Engineer: What is the starting design, and how does it sit?

The target is a UpxY family transcription antiterminator from Mucilaginibacter pallidiroseus: MKSPNDPNWMVLYTRSKWEKKVNRLLNDQNIVAYCPLVKTSKKWVDRQKVVEIPLFNSYIFVYARHLDLEKIVQTTGVVTYISYCGKPAIVRGQDIENIRAMVNKYHDLQAIPLQNLNIGDEAAILSGPWNNYQGAIQKINGKSVVMILKSMNYALTIRTDLQTLTPISKRN

The binder is a nanobody, numbered sequentially along its chain: DVQLQASGGGSVQAGGSLRLSCVASQNIVSKSFMGWYRQVPGSQRERVALIGEGFTMYAGSVEGRFTISRDNAKNSIYLQMNNLKPEDSAVYYCRAISSNDYWGQGTQVTVSS

Modelled complex:
């Protein structure tokens, strides 16, 4: 896709802990934005509490045209857009759907930079198609890699201790 | 150019259902990220539902009650609205996001107590 008029999924870098707020501000401008949220259990005063936190710290996805990016980055809380080789980083729609499916399927899903993976021959796995490494169980500090997002240099992981699996989420 | 025609609005009692339709004048639905928005007089339009390639998303206030769908053969999208509440009363607009940004004319939904 090369036309500046053709919209694509792109990535915005936000101020820390502004991901949800930026998502709301973009939607207020009728800009399609997606902030993947992960359900996780959190110890609170007297009980376990399920909360939704951003899967990616400081990243939010936007579906827009290239020519709209300069306006979009003026949104409060947006620092810049992510670029690769001088052009905005493009995320395939299939990868956005895969992220959405993963956050709906797993509690405690985490996104970890690929350089933080420390598991033998994982470099060979990282060189493969970035949308097809699902369900490969590799122990990395007690975590399993369930998907590789090569264009973002991230892996999605879950804990490998099945005895501590969290129930499928509750919603409000 | 491309025109979107929304229809299916009307009056209904709380708890009832309506199905909105949006038909495009050209074959763009399969190639576009589509959505439904709503607006109450004096307020900004708010996003209700989106549909793209294998991707759907809903506003929290309608999740579980509304379903967006697409029929590429009829060049249409739909919004099935169940368990309607008075706060769902609004003008509903369909939208197509492609190389251009197209909006429909809107269809009124009125939900009485």
């Amino acid at each position: 896709m090369k036309s500046p008029n053709d919209p694509n999924w792109m990535v915005l870098y936000t101020r820390s802990k502004w991901e949800k707020k930026v998502n709301r501000l973009l939607n207020d401008q009728n800009i399609v934005a997606y902030c993947p949220l992960v359900k996780t259990s959190k110890k609170w005063v007297d009980r376990q509490k399920v909360v939704e936190i951003p899967l990616f710290n400081s990243y939010i996805f936007v579906y827009a045209r290239h020519l709209d990016l300069e306006k979009i980055v003026q949104t409060t809380g947006v620092v810049t857009y992510i670029s690769y080789c001088g052009k905005p980083a493009i995320v395939r729609g299939q990868d956005i759907e895969n992220i959405r499916a993963m956050v709906n399927k797993y509690h405690d899903l985490q996104a970890i930079p690929l350089q933080n993976l420390n598991i033998g021959d994982e470099a060979a796995i990282l060189s493969g198609p970035w949308n097809n490494y699902q369900g490969a169980i590799q122990k990395i500090n007690g975590k399993s890699v369930v998907m590789i997002l090569k264009s973002m240099n991230y892996a999605l992981t879950i804990r490998t201790d099945l005895q501590t699996l969290t129930p499928i989420s509750k919603r409000n | 150019d491309v025109q979107l025609q929304a229809s299916g609005g009307g009056s209904v009692q709380a708890g009832g259902s309506l199905r909105l339709s949006c038909v495009a004048s050209q074959n763009i639905v399969s190639k576009s990220f589509m959505g439904w928005y709503r607006q109450v007089p004096g307020s900004q339009r708010e996003r209700v539902a989106l549909i793209g390639e294998g991707f759907t998303m809903y506003a929290g206030s309608v999740e579980g009650r509304f379903t967006i769908s697409r029929d590429n053969a009829k060049n249409s999208i739909y919004l099935q609205m169940n368990n309607l509440k008075p706060e769902d009363s609004a003008v509903y607009y369909c939208r197509a996001i492609s190389s251009n940004d197209y909006w429909g004319q809107g269809t009124q939904v009125t939900v009485s107590s």

Analyst: Structures and outcomes here are all computed, not measured. The binder's Phe33 in CDR1 rests against target Trp9 and Tyr63. In CDR2, Leu50 meets target Val32, Phe55 meets Trp9 and Ile96, and Met57 meets Tyr34. CDR3 reaches target Asn5, Asn30, Tyr63 and Arg65, while framework Arg47 hydrogen-bonds to target Asn27.

Engineer: What about phenylalanine 33 to valine, leucine 50 to tryptophan and threonine 56 to valine together?

Analyst: This candidate is predicted to impair binding. It has no reliable placement, leaving the old contacts with target Trp9, Tyr63 and Val32 in doubt. No single mutation can be blamed.

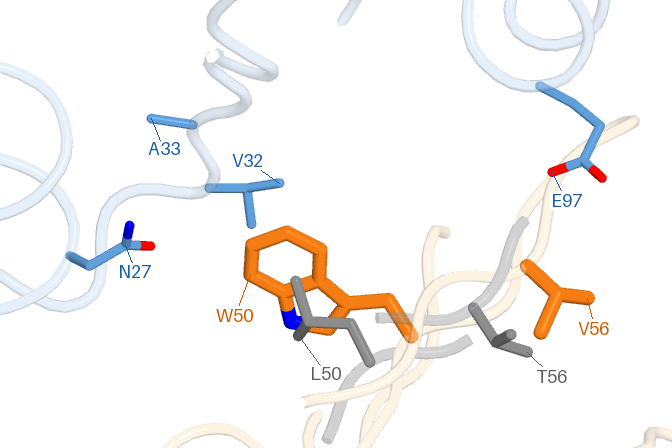
Threonine 56 to valine and leucine 50 to tryptophan near target Asn27, Val32, Ala33 and Glu97, with old side chains gray, new ones orange and target residues blue. Only one of the repeated predictions is pictured each time, with dashes for its possible hydrogen bonds; the description keeps to bonds found in a majority of the models.

Engineer: And serine 98 to asparagine, in CDR3?

Analyst: That is predicted to be damaging. Serine only grazes target Asn5 and Pro7, so the contacts don't explain why the pose becomes uncertain.

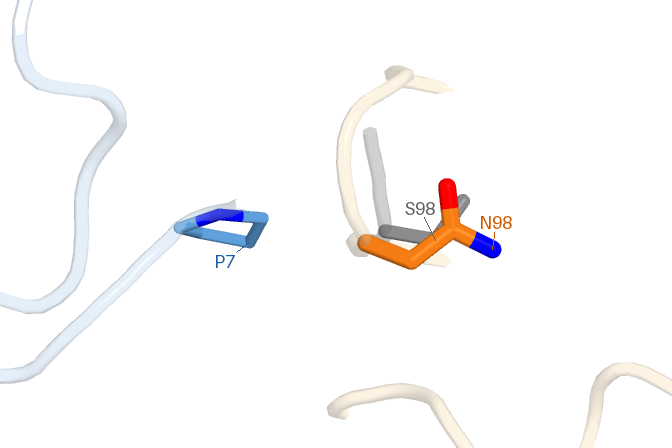
Serine 98 to asparagine near target Pro7, overlaid on the earlier pose.

Engineer: Phenylalanine 55 to leucine?

Analyst: It is predicted to improve binding and becomes the running best. Leucine keeps target Trp9 and Ile96 and adds Tyr34 and Arg100. Binder Phe33 also gains target Val32, and binder Glu53 meets Trp9 with a backbone hydrogen bond. The smaller hydrophobic side chain may let this loop settle closer.

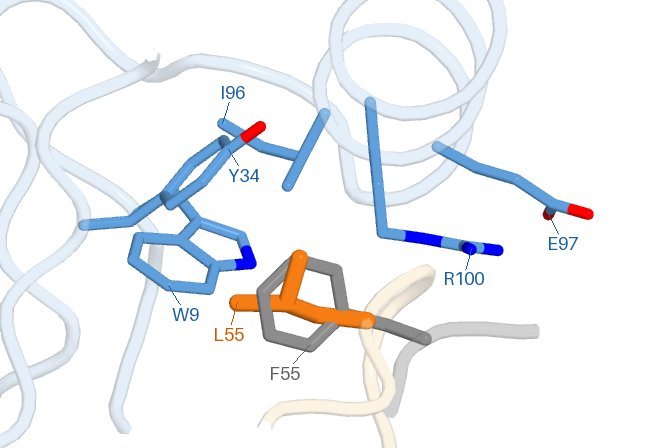
Phenylalanine 55 to leucine among target Trp9, Tyr34, Ile96 and Arg100.

Engineer: Leucine 50 to serine, glycine 54 to leucine and leucine 55 to proline?

Analyst: The trio is predicted to be severely damaging, with no dependable pose. It replaces the leucines facing target Val32 and Trp9 and adds bulk beside the target helix bearing Ile96. Any of these could contribute.

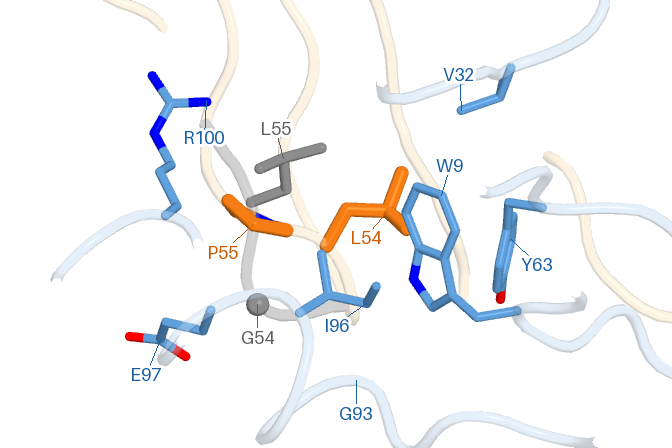
Leucine 55 to proline and glycine 54 to leucine near target Trp9, Gly93 and Ile96.

Engineer: Phenylalanine 33 to tryptophan?

Analyst: This is predicted to impair binding greatly, and the placement becomes unreliable. Phenylalanine already lies against target Trp9, Val32 and Tyr63, probably leaving no room for a second ring.

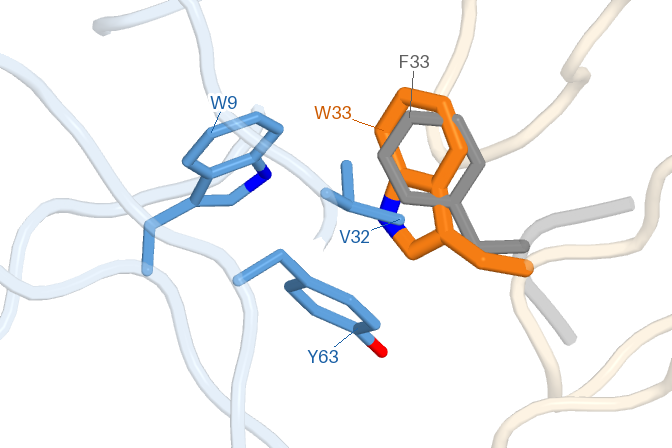
Phenylalanine 33 to tryptophan beside target Trp9, Val32 and Tyr63.

Engineer: How does leucine 50 to isoleucine fare?

Analyst: It is predicted to be advantageous and joins the running best. The side chain stays hydrophobic but branches nearer the backbone. Its contact with target Val32 lightens, and binder Leu55 loses target Arg100, so the contacts don't account for the gain.

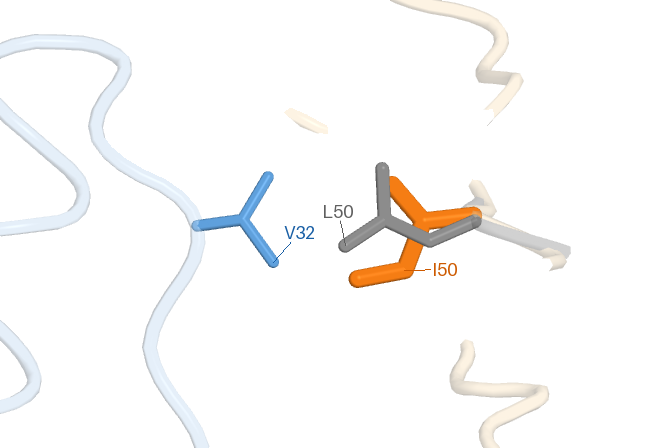
Leucine 50 to isoleucine beside target Val32.

Engineer: Threonine 56 to isoleucine, in CDR2?

Analyst: The mutation is predicted to improve binding, so it is kept. Both residues merely brush target Arg100, but binder Gly54 gains a backbone hydrogen bond to that arginine, suggesting an indirect effect on the loop.

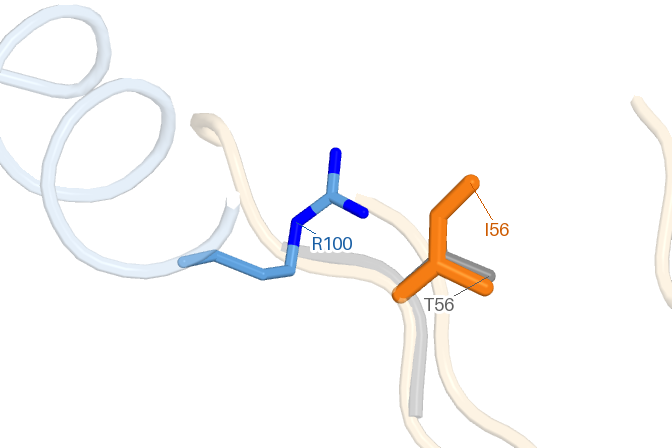
Threonine 56 to isoleucine near target Arg100.

Engineer: Serine 99 to glycine, in CDR3?

Analyst: That is predicted to impair binding. Serine sits against target Asn5, whereas glycine only skims Asn5, Asp6, Pro7 and Arg65. Removing the side chain likely costs contact and loosens the loop.

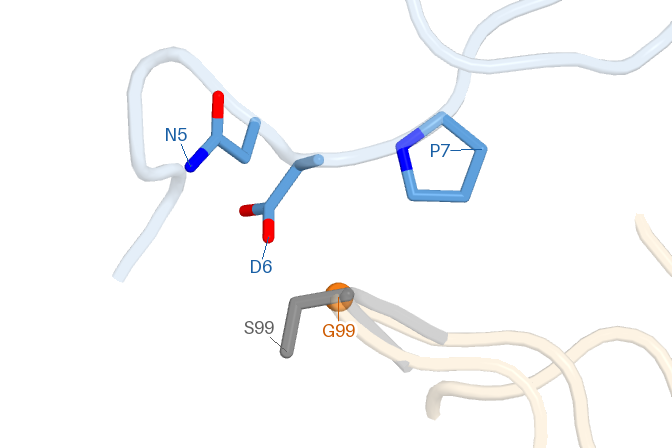
Serine 99 to glycine near target Asn5, Asp6 and Pro7.

Engineer: Phenylalanine 33 to alanine, leucine 55 to phenylalanine and serine 98 to asparagine together?

Analyst: The combination is predicted to be advantageous, and all three enter the running best. Of its target partners, position 33 keeps only Tyr63. Phe55 keeps target Trp9 and trades Tyr34 and Ile96 for Tyr63 and Gly93, while Asn98 remains peripheral. Binder Arg47 gains a hydrogen bond to target Ala33's backbone, and Ile56's backbone bonds to target Glu97 and Arg100, though binder Glu53 loses Trp9. Perhaps alanine frees room for the ring at 55, but neither is isolated here.

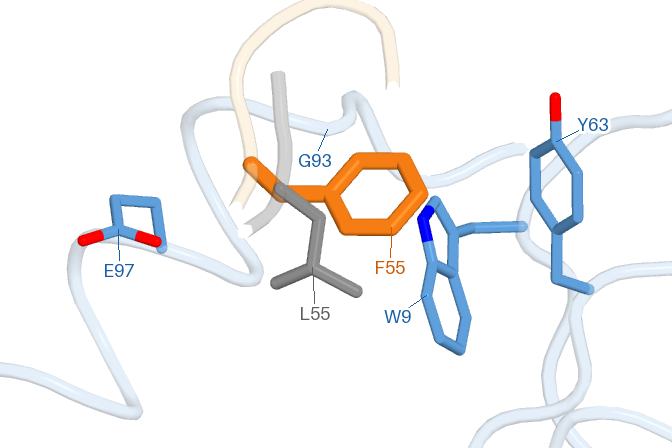
Leucine 55 to phenylalanine near target Trp9, Tyr63, Gly93 and Glu97, with the old binder overlaid on the new pose.

Engineer: Arginine 95 to aspartate, in CDR3?

Analyst: It is predicted to be highly damaging, leaving no trustworthy pose. Arginine lies along target Asn30 and hydrogen-bonds to its backbone. Short, negative aspartate presumably cannot donate that bond.

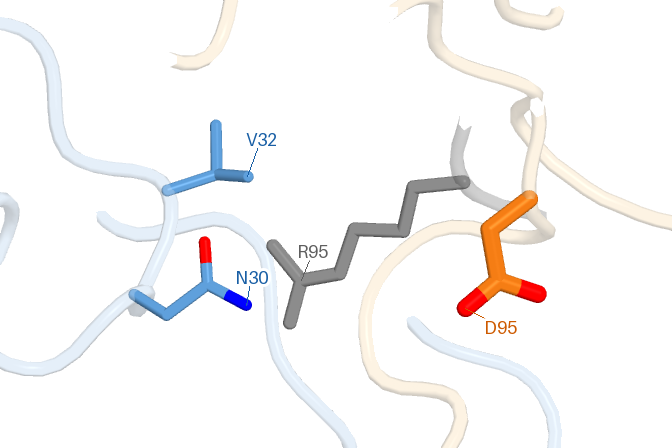
Arginine 95 to aspartate near target Asn30 and Val32.

Engineer: And arginine 95 to tyrosine?

Analyst: This too is predicted to impair binding sharply. Tyrosine hardly reaches target Asn30, and the hydrogen bond disappears. Binder Tyr37 picks up Asn30 and binder Ile97 gains target Pro7 and Tyr63, but these apparently cannot replace arginine's long, flexible donor.

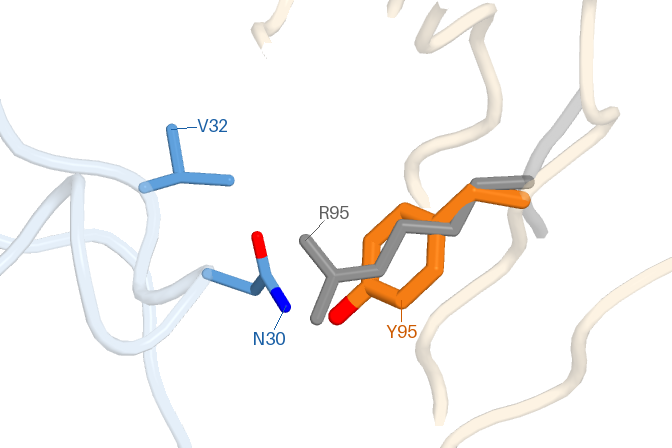
Arginine 95 to tyrosine near target Asn30 and Val32.

Engineer: Glycine 54 to tyrosine?

Analyst: The change is predicted to be very damaging. Glycine lightly touches target Gly93, Gln94 and Glu97, and with tyrosine no convincing pose emerges. The ring probably cannot fit against that helix.

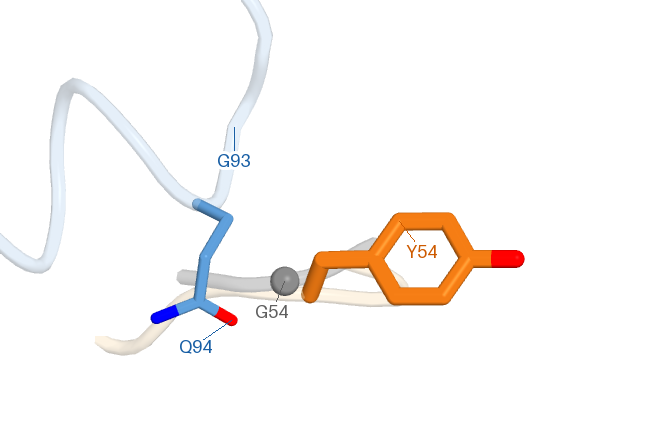
Glycine 54 to tyrosine near target Gly93 and Gln94, overlaid on the earlier pose.

Engineer: Isoleucine 50 to tyrosine?

Analyst: That candidate is predicted to impair binding badly. Isoleucine now sits against target Val32, while tyrosine leaves the placement uncertain. This spot seems to suit a compact aliphatic group better than a large ring.

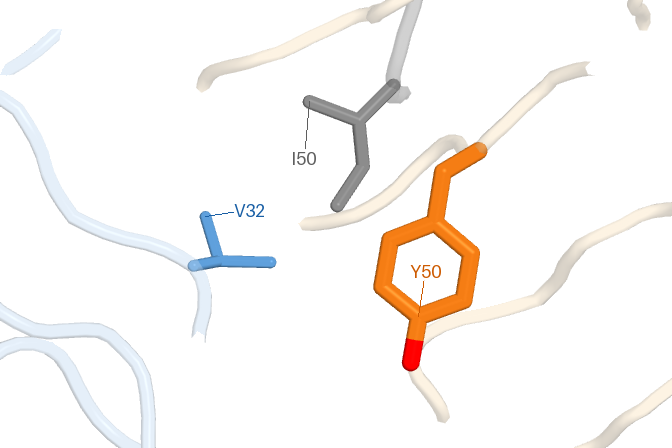
Isoleucine 50 to tyrosine beside target Val32.

Engineer: Glycine 54 to threonine?

Analyst: It is predicted to be strongly damaging. The pose shifts: threonine hydrogen-bonds to target Tyr59 and meets Pro113, while binder Phe55 loses target Gly93. Even a small branched side chain seems unwelcome beside the helix.

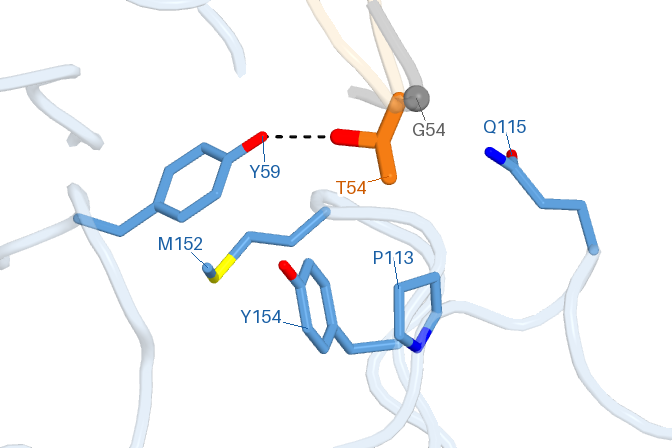
Glycine 54 to threonine near target Tyr59 and Pro113, with the old binder overlaid on the new pose.

Engineer: Isoleucine 56 back to threonine?

Analyst: This is predicted to be tolerated, with essentially no change, and the running best keeps isoleucine. Either residue bonds to target Glu97 and Arg100 through its own backbone, which may be why the side chain now matters little.

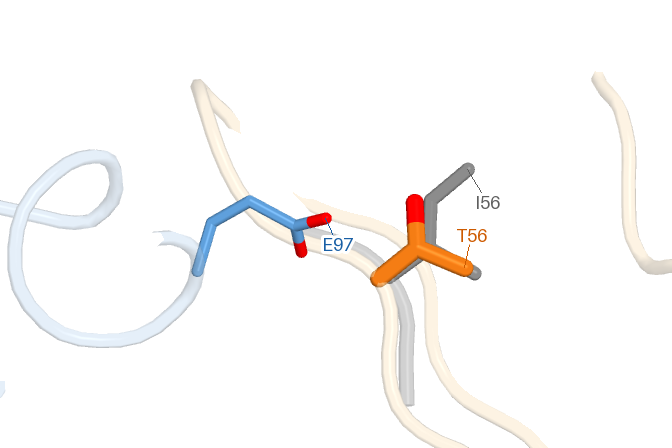
Isoleucine 56 to threonine near target Glu97.

Engineer: Glycine 54 to proline, isoleucine 97 to tyrosine and serine 99 to lysine?

Analyst: Together they are predicted to impair binding. Proline presses against target Gly93 and Gln94, and binder Phe55 loses Gly93. Tyr97 turns light contacts into firm ones with target Pro7 and Tyr63, adds Ala64, and hydrogen-bonds to Asp68 and Arg65's backbone. Lys99 keeps serine's contacts with target Asn5 and Arg65. Proline may disturb CDR2 enough to outweigh the additions, but the effects cannot be separated.

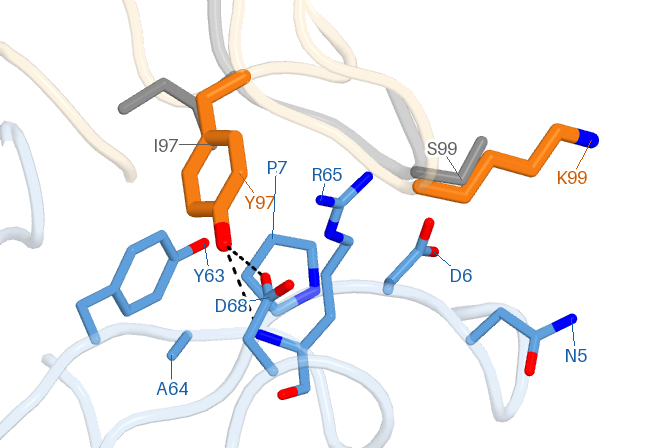
Isoleucine 97 to tyrosine and serine 99 to lysine near target Asn5, Pro7, Tyr63, Arg65 and Asp68.

Engineer: Asparagine 98 back to serine?

Analyst: The reversal is predicted to be neutral, and asparagine stays. Both just graze target Asn5, Pro7 and Arg65, although binder Ile97 gains Tyr63. The earlier three-mutation gain therefore probably comes from positions 33 and 55.

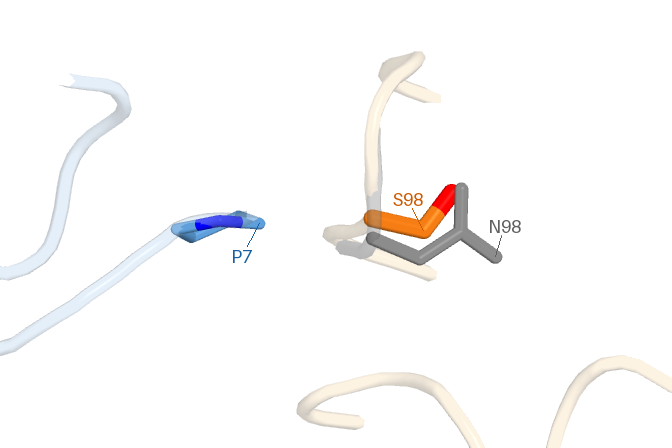
Asparagine 98 to serine near target Pro7.

Engineer: Glycine 54 to arginine?

Analyst: It is predicted to impair binding severely. The binder adopts another pose, with arginine against target Pro113 and Asn153 and bonded to the latter's backbone. Again, the original helix contact appears to leave little space.

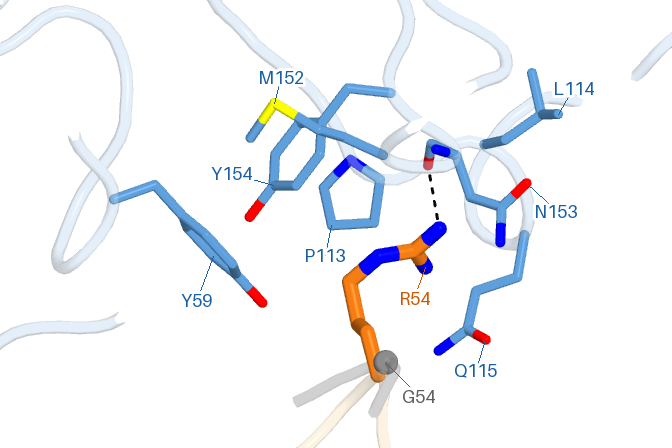
Glycine 54 to arginine near target Pro113 and Asn153, with the old binder overlaid on the new pose.

Engineer: Which design comes out best?

Analyst: The one carrying phenylalanine 33 to alanine, leucine 50 to isoleucine, threonine 56 to isoleucine and serine 98 to asparagine, with Phe55 restored. It is predicted to improve binding greatly over the start, with a confidently modelled interface.

Its sequence is: DVQLQASGGGSVQAGGSLRLSCVASQNIVSKSAMGWYRQVPGSQRERVAIIGEGFIMYAGSVEGRFTISRDNAKNSIYLQMNNLKPEDSAVYYCRAINSNDYWGQGTQVTVSS

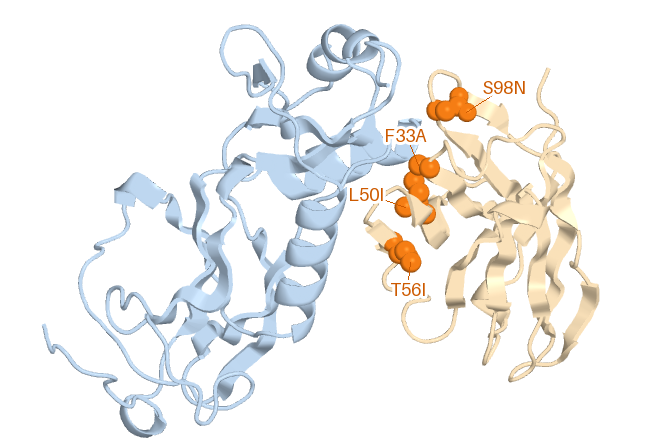
The final complex, with the target pale blue, the binder pale orange and side chains differing from the start as orange spheres.

Engineer: So what does this target want from a binder?

Analyst: The predictions favor hydrophobic cover for target Trp9, Tyr63, Tyr34 and Val32, supplied by binder Phe55 paired with a small Ala33, along with Met57 and Ile50. With phenylalanine at 33, leucine suits 55 better. They favor glycine at binder 54 beside the target helix, and arginine at 95 to bond with target Asn30's backbone. Serine at 99 beats glycine, while 56 and 98 accept either residue tried in the final setting.

The binder's framework also contributes, though untested by mutation: Arg47 bonds to target Asn27 and Ala33, Glu63 forms a salt bridge with Arg100, Gln44 meets Asp28, and Trp103 meets Asn30. The predictions argue against tryptophan at binder 33, large rings at 50, added side chains at 54 and replacing Arg95.